# A minibinder for a Neisseria DNA polymerase

The target is a DNA-directed DNA polymerase from Neisseria, possibly just one domain of it. Its site combines helices, strands and loops near the C-terminal end of the sequence.

Target sequence: MIVASRWPLLEKVFLRFGMPVAVVDLESTGGNLYEDRVTEVALVKFEQGRVVRHEWLVNPQKPIPQFVAGLTGISDGMVADAPVFAEIAGELFSVLKGCVLVAHNSRFDYTFLKHEFHRAGIGFSSPALCSVQLSRCLYPQFYKHSLDSIIERLGIVVEDRHRAMADVSALCDYLEYSLSEHGVEEWIRQCFRLMNPKPLPAALPERLREQLYGLPDGMGVLACFDGGGKVNYIGTFERVYSEVSALLDSGKAPFDWCNTEEVRFFPHWAGCMPIRLKRNWSGIMGWIVTYLPKICLKHLRPSGLKKVQTAY

Starting binder, 71 residues: DDELDELYDQLLALAVSFLEEMHDLMTQFMNTDDPEEREELYRRMDQVMDYYPPRFEDLIDQIEEYRERNR

Structure prediction before any mutation:
């Protein structure tokens, strides 16, 4: 017997995104994006008309505060024998790569994923859609847009057996409902307007697209190479994927991406370096920015070609 | 201008060389807790940070001399 689709409108409409969509929820040891660790990952992936559920319990390698365990229902005992994030990272990356990441407060989930992948040695970048922002846009008449408020307002039935998966399912129910109320064209328009980071253009070569999704979306230097291995662009970014995707989306990329075969990313190490090394790093980067007008001087430093003092 | 473009290409290549050397060393540094290994990596990073500034300065001087000569 074939089971009826739970989210038939989302299944159809997400096909029009031109890429897979992952609706995600994370549980963690707390709300500190730099010190806390993931304890549970749940997602529903929409791809080519299929809907697949994924979930992992994760050993965070640190104690779960009792207050947090009470809120999430995830205790130290539950995660003691679970894999650490590094052990699931390859599989999770394979599932998420090339998806639009949808989460209720996507800044939280996207940032946690970036940091966990980084600890596992994996660069991760993704377009992302915040369903809180979408909710505020579609329903400005309501004051509260938390998932709990939405569940209560709509009478969404949530059973307590999957914690994060229950929240993902409820979020998908809400997205389905909102789509039925606002029509396809307006709903899609608002989704793409609100995406941050932006999706990559469909015309971008697949090899370059794959490399951009593998970037750690953080501060550093991006170098771009042509087919002969010649560097033809260097740019400094605070969030490399977020900024490059925005430039591509707006048609303002500072060089011809069609002739780019390879990218390499050099993260900003300043927080880990001795003070002396930090000064030399800043001096060398000042020279690069000053004397490479083909690099995004307009993008990164509005002061232009001002003289830069070397550390030495 | 072909000559100025070549100088900029050399500056780009030098910058990539520096970034790759530092990235390799910092990656090794972040993947070890051994104090003796970390001290050796600091020493190697310090050598890289001494090597590149004179070479950047030389190339920048060439660029500035060209621009003055062809104003």
């Amino acid at each position: 017997m074939i089971v009826a689709s739970r989210w038939p409108l989302l299944e159809k409409v997400f096909l029009r995104f031109g890429m897979p969509v992952a609706v995600v929820d994370l549980e963690s040891t707390g709300g500190n994006l730099y010190e806390d660790r993931v304890t549970e990952v749940a997602l529903v992936k929409f791809e080519q008309g299929r809907v697949v559920r994924h979930e992992w319990l994760v050993n965070p390698q640190k104690p779960i505060p009792q207050f947090v365990a009470g809120l999430t229902g995830i205790s130290d005992g539950m995660v003691a024998d679970a894999p650490v994030f590094a052990e699931i990272a390859g599989e999770l990356f394979s599932v998420l790569k090339g998806c639009v990441l949808v989460a209720h407060n996507s800044r939280f989930d996207y940032t946690f994923l970036k940091h966990e992948f980084h600890r596992a040695g994996i660069g991760f970048s993704s377009p992302a859609l915040c369903s809180v922002q979408l909710s505020r846009c579609l329903y400005p008449q309501f004051y509260k847009h938390s998932l709990d408020s939405i569940i209560e307002r709509l009478g969404i039935v949530v059973e307590d057996r999957h914690r994060a998966m229950a929240d993902v399912s409820a979020l998908c129910d809400y997205l389905e409902y909102s789509l039925s109320e606002h029509g396809v064209e307006e709903w899609i328009r608002q989704c793409f307007r609100l995406m941050n980071p932006k999706p990559l253009p469909a015309a971008l070569p697949e090899r370059l697209r794959e490399q951009l999704y593998g970037l750690p979306d953080g501060m550093g230097v991006l170098a771009c190479f042509d087919g002969g291995g010649k560097v033809n662009y260097i740019g400094t970014f605070e969030r490399v994927y977020s900024e490059v995707s925005a430039l591509l989306d707006s048609g303002k990329a500072p060089f011809d991406w069609c002739n780019t075969e390879e990218v390499r990313f050099f993260p900003h190490w300043a927080g880990c370096m001795p003070i002396r090394l930090k000064r030399n790093w800043s001096g060398i980067m000042g020279w690069i920015v000053t004397y490479l007008p083909k690099i995004c001087l307009k993008h990164l430093r509005p002061s232009g070609l001002k003289k830069v003092q070397t550390a030495y | 201008d072909d000559e100025l473009d070549e100088l900029y290409d050399q500056l780009l290549a030098l910058a990539v060389s520096f970034l790759e050397e530092m990235h390799d060393l910092m990656t090794q540094f972040m993947n070890t807790d051994d104090p003796e290994e970390r001290e050796e990596l600091y020493r190697r990073m310090d050598q890289v940070m001494d090597y590149y500034p004179p070479r950047f300065e030389d190339l920048i001087d060439q660029i500035e001399e060209y621009r003055e000569r062809n104003r």

All structures and outcomes here are computed rather than measured, so the predictions may be mistaken. Each step edits the binder and is compared with the baseline, the best design so far.

## Along helix 1 and its partner helix

Problem: How do His23Leu in helix 1 and Glu64Asp in helix 2 fare together?

Solution: The variant ranks far lower, with no reliable docked structure. His23 lies against target Phe266, Pro267 and Trp269, and Glu64 hydrogen-bonds to target Tyr291. Losing the ring or shortening the acid could each be responsible.

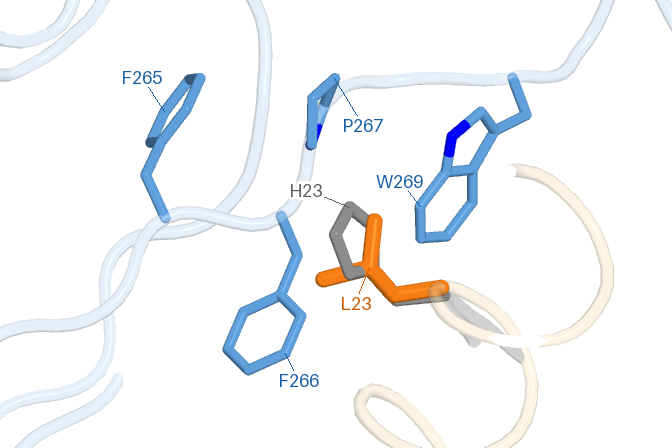
His23Leu near target Phe266, Pro267 and Trp269, with the old side chain gray, the new one orange and target residues blue. Each close-up shows one of several predicted models, with close polar atoms joined by dashes; the description keeps to bonds found in a majority of the models.

Problem: What does Leu12Ile do in helix 1?

Solution: It leaves the rank about level. Isoleucine keeps leucine's contacts with target Ile234 and Leu292, trading Ile295 for Val231 and Thr310. This hydrophobic patch seems to accept either isomer.

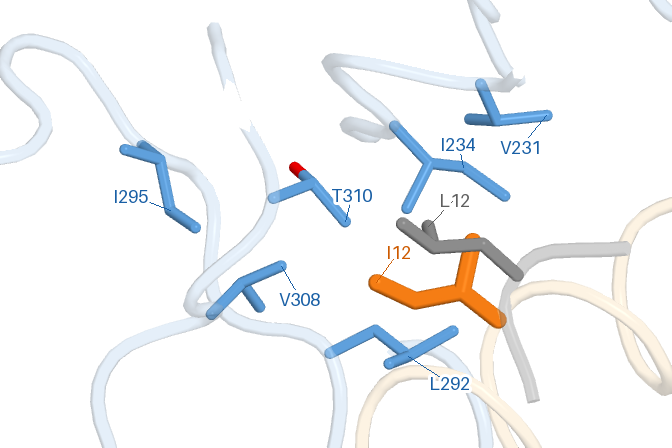
Leu12Ile among target Val231, Ile234, Leu292 and Ile295.

Problem: What follows from Asp9Gly, one turn earlier?

Solution: Predicted binding hardly changes. Salt bridges to target Lys230 and Lys294 disappear, and glycine makes no lasting contact. Such charge pairs may add little because water competes for them.

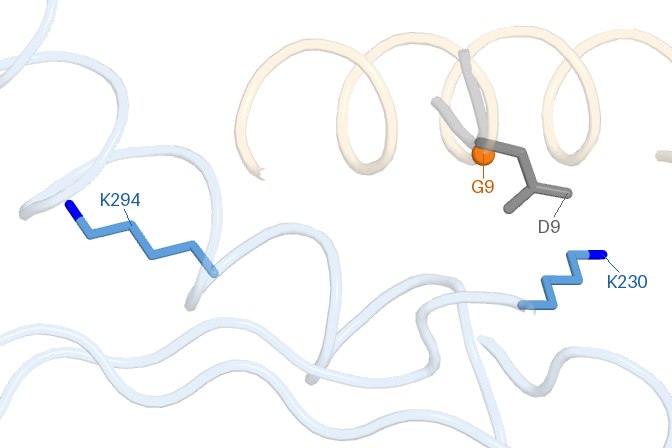
Asp9Gly beside target Lys230 and Lys294.

Problem: How does Met22Asp in helix 1 fare with Phe56Ala in helix 2?

Solution: The pair ranks about the same. Aspartate only grazes target Trp281, where methionine rested, and alanine keeps target Trp287 but loses Ile284 and Ile288. The binder shifts, and new contacts, including a salt bridge from its Glu39 to target Arg276, may compensate.

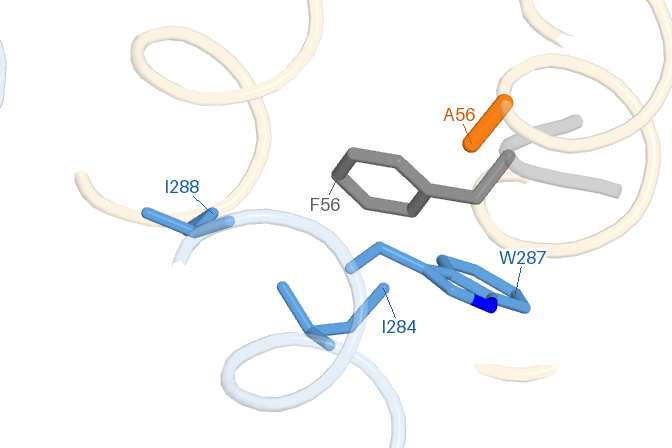
Phe56Ala near target Ile284, Trp287 and Ile288.

## The middle of helix 1

Problem: What is the effect of Ala15Glu?

Solution: It is predicted to destabilize the complex severely. Alanine sits against target Ile288, whereas the variant finds no dependable placement. Burying a charge among hydrophobic side chains is the likely cost.

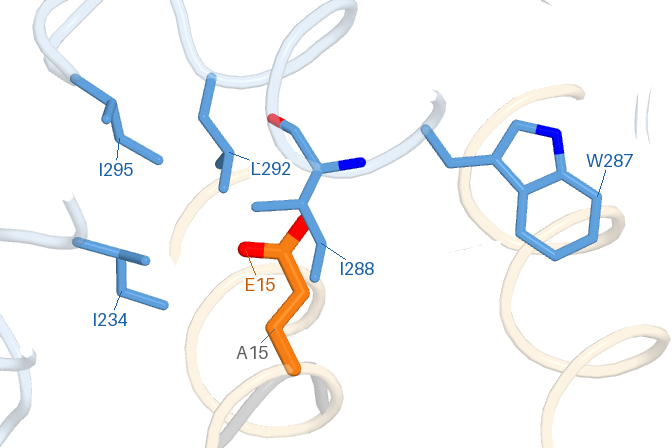
Ala15Glu, laid onto the earlier pose, near target Ile234, Ile288 and Leu292.

Problem: And Leu19Ser, one turn along?

Solution: This is a much poorer predicted binder. Leucine contacts target Val221 and Phe266, but with serine the model cannot settle on a complex. A small polar group probably leaves that hydrophobic surface unfilled.

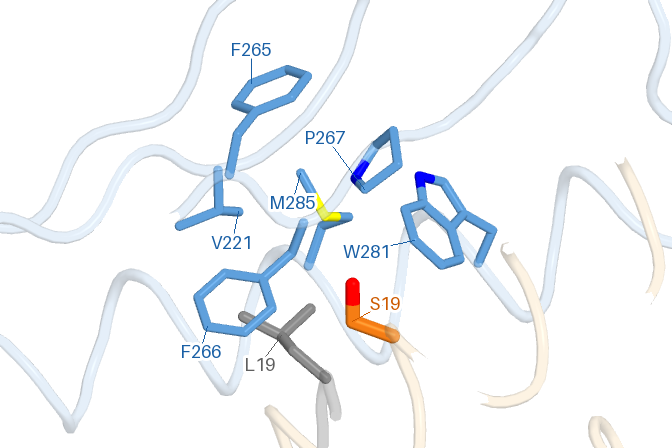
Leu19Ser near target Val221, Phe266 and Met285.

Problem: What happens when Ala15Leu accompanies Phe56Ala?

Solution: The rank is essentially unchanged. The binder repositions, with Leu15 meeting target Ile234 and Ile295 instead of Ile288, and Ala56 losing steady contact. Position 15 can apparently hold a larger nonpolar group, at least alongside a smaller residue 56.

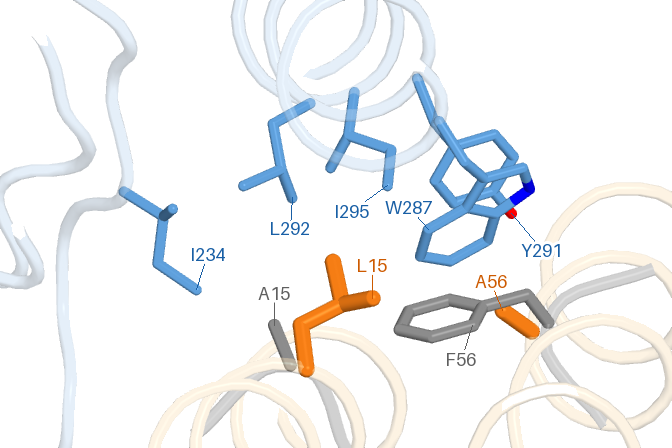
Ala15Leu and Phe56Ala near target Ile234, Trp287 and Ile295, with the old binder laid onto the new pose.

## Helix 2 and the central hydrophobic surface

Problem: How does Asp46His in helix 2 compare?

Solution: It ranks higher and becomes the baseline. A salt bridge to target Arg276 gives way to histidine lying against target Leu277. The binder shifts, bringing its Leu11 onto target Trp287 and its Phe18 onto target Ile288, so the benefit may come from the overall fit.

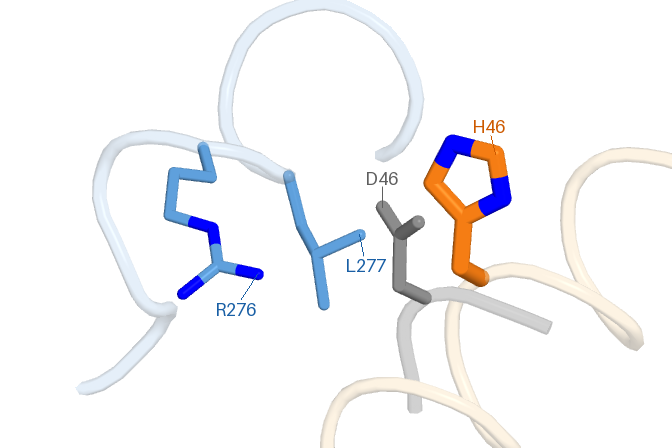
Asp46His beside target Arg276 and Leu277.

Problem: What do Phe18Gln and Leu19Phe do in helix 1?

Solution: Together they rank far lower, and no credible complex emerges. In the baseline, Phe18 covers target Trp281, Ile284 and Ile288, while Leu19 meets target Val221, Phe266, Met285 and Ile288. Added polarity at 18, crowding at 19, or both could be the cause.

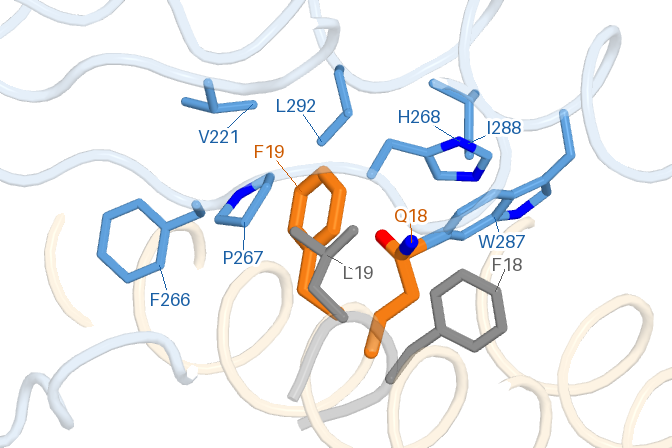
Phe18Gln and Leu19Phe near target Val221, Phe266 and Ile288.

Problem: How does Leu19Ile combine with Met49Ile in helix 2?

Solution: The result is a poorer predicted binder. Ile19 retains only target Phe266. Ile49 keeps target Leu277 and Asn280 but loses methionine's reach to Met273, Trp281 and Ile284. Branching near the backbone may fit badly at either position.

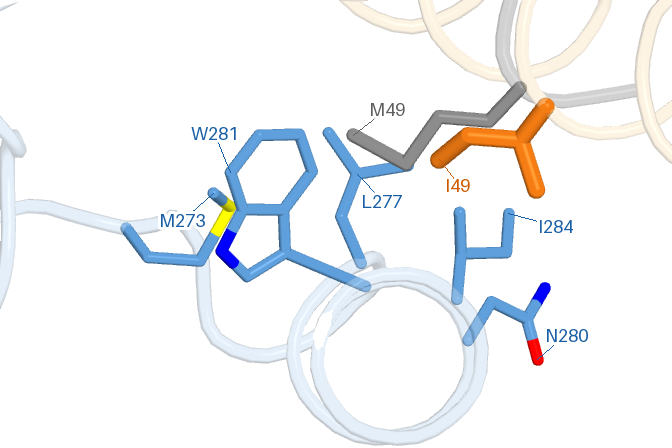
Met49Ile near target Leu277, Asn280, Trp281 and Ile284.

Problem: What about Leu12Met with Met49Trp?

Solution: These edits are predicted to destabilize the complex. Met12 gains target Asn232 and Tyr233 but loses Cys296, and Trp49 gives up target Met273 and Leu277. Binder Phe18 and Leu19 also shed contacts, suggesting a disturbed fit that neither edit can be blamed for alone.

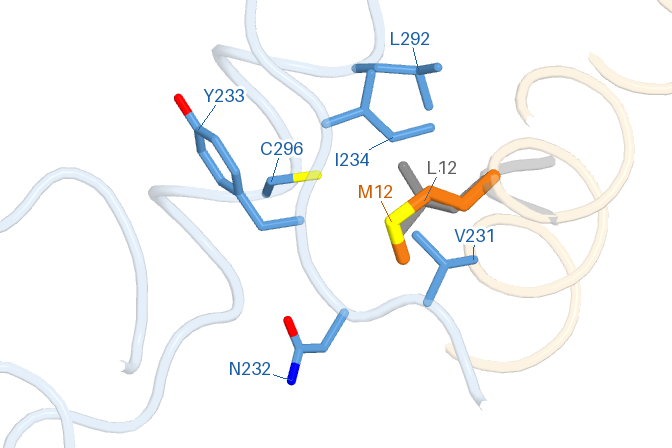
Leu12Met near target Val231, Asn232, Tyr233 and Cys296.

Problem: How does Leu19Asn fare?

Solution: It ranks far lower, without a trustworthy binding mode. Asparagine is near leucine's size, but would put an amide against target Val221, Phe266, Met285 and Ile288. Together with the serine result, this suggests a need for hydrophobic character.

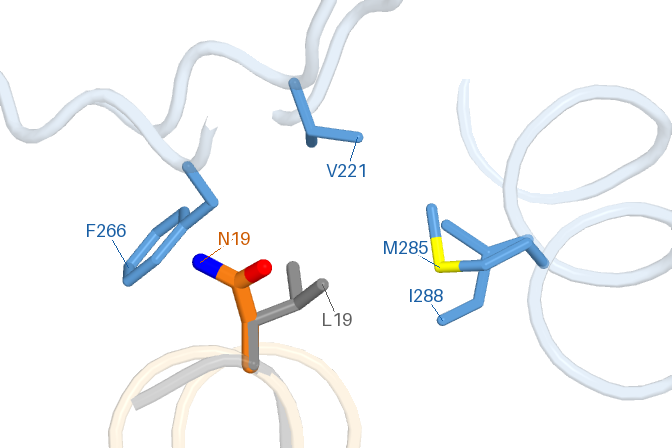
Leu19Asn, laid onto the earlier pose, among target Val221, Phe266, Met285 and Ile288.

Problem: What does Leu12Trp bring?

Solution: It makes a poorer predicted binder. Tryptophan keeps target Val231, Ile234, Leu292 and Cys296 and adds Pro293. The contacts do not explain the drop, though the large ring may be awkward here.

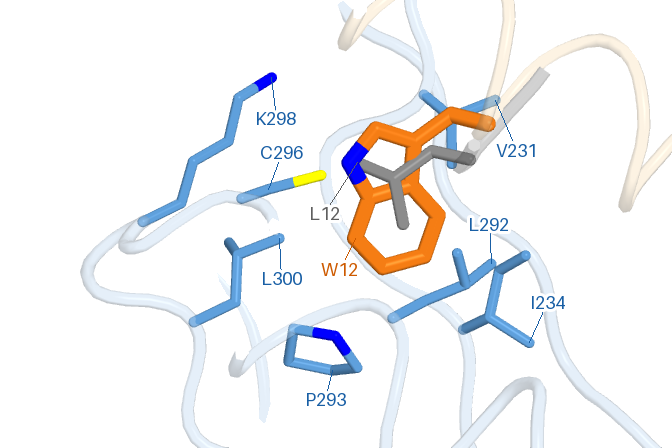
Leu12Trp among target Val231, Ile234, Leu292, Pro293 and Cys296.

Problem: What is the effect of Met49Phe?

Solution: Predicted stability stays about the same. Phenylalanine loses target Met273 but preserves Leu277, Asn280, Trp281 and Ile284, apparently enough to stand in for methionine. Binder Tyr42 also loses its hydrogen bond to target Arg276.

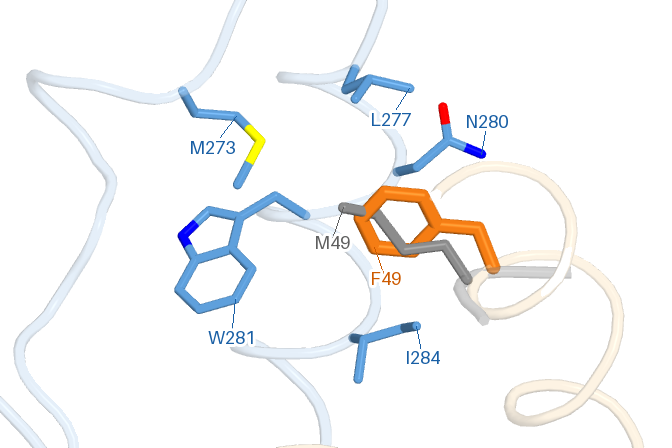
Met49Phe near target Leu277, Asn280, Trp281 and Ile284.

## Around target Trp269 and Pro274

Problem: How does Tyr42Glu in helix 2 fare?

Solution: It is predicted to stabilize the complex and is carried forward. Tyrosine touches target Arg276 and Leu277 and hydrogen-bonds to the arginine, while glutamate rests on target Pro274 and Leu277. Binder Met22 gains target Met273, and binder Met45 gains target Pro274, though some contacts elsewhere go. No salt bridge to Arg276 appears, so closer local packing is a possible explanation.

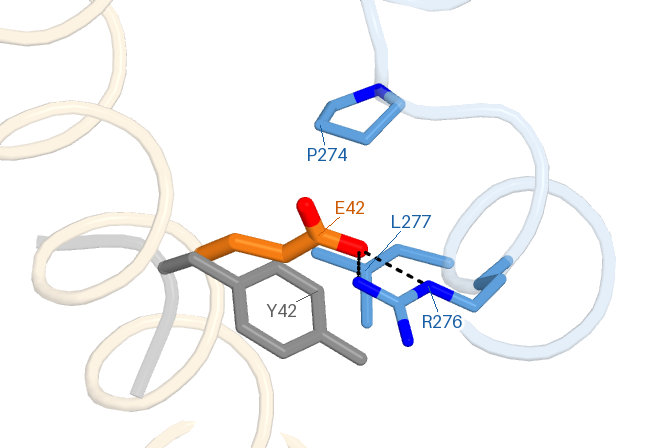
Tyr42Glu beside target Pro274, Arg276 and Leu277.

Problem: What do Thr27Val and Phe29Tyr do late in helix 1?

Solution: The pair ranks higher and is kept. Valine settles against target Trp269, which threonine only brushes, and tyrosine keeps phenylalanine's contact with target Pro274. Replacing a hydroxyl with a methyl plausibly suits the tryptophan ring, but neither edit is tested alone.

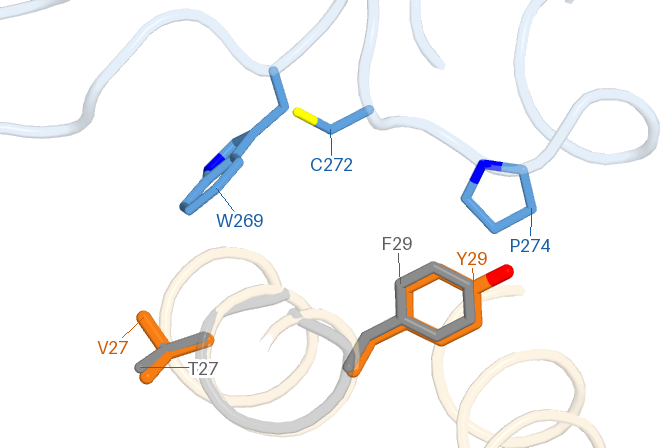
Thr27Val and Phe29Tyr near target Trp269, Cys272 and Pro274.

## What the target wants

The best design carries Thr27Val, Phe29Tyr, Tyr42Glu and Asp46His. It ranks far higher than the start, and its interface is predicted with confidence.

Final sequence: DDELDELYDQLLALAVSFLEEMHDLMVQYMNTDDPEEREELERRMHQVMDYYPPRFEDLIDQIEEYRERNR

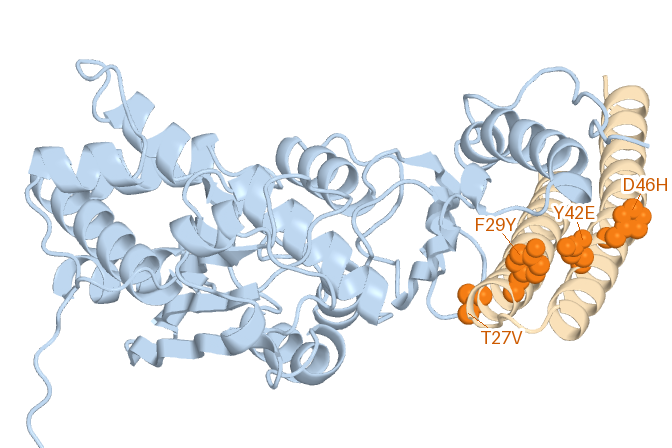
The whole final complex, with the target pale blue, the binder pale orange and side chains that differ from the start as orange spheres.

The predictions favor a hydrophobic face on binder helix 1. Leucine at 19, against target Phe266 and Met285, has the strongest support, since every variant replacing it ranks lower. Position 12 suits leucine or isoleucine, and position 15 a nonpolar side chain. Phe18 and His23 are prudent to keep, although each is changed only in a pair.

On binder helix 2, the predictions favor methionine or phenylalanine at 49, spanning target Leu277 to Ile284, with histidine at 46 and glutamate at 42. Val27 and Tyr29 on helix 1 are favored together, against target Trp269 and Pro274. The starting salt bridges from binder positions 9 and 46 appear dispensable.

The edits to avoid, by these predictions, are an acid at binder position 15, polar side chains at 19 and tryptophan at 12, with isoleucine or tryptophan at 49 also suspect.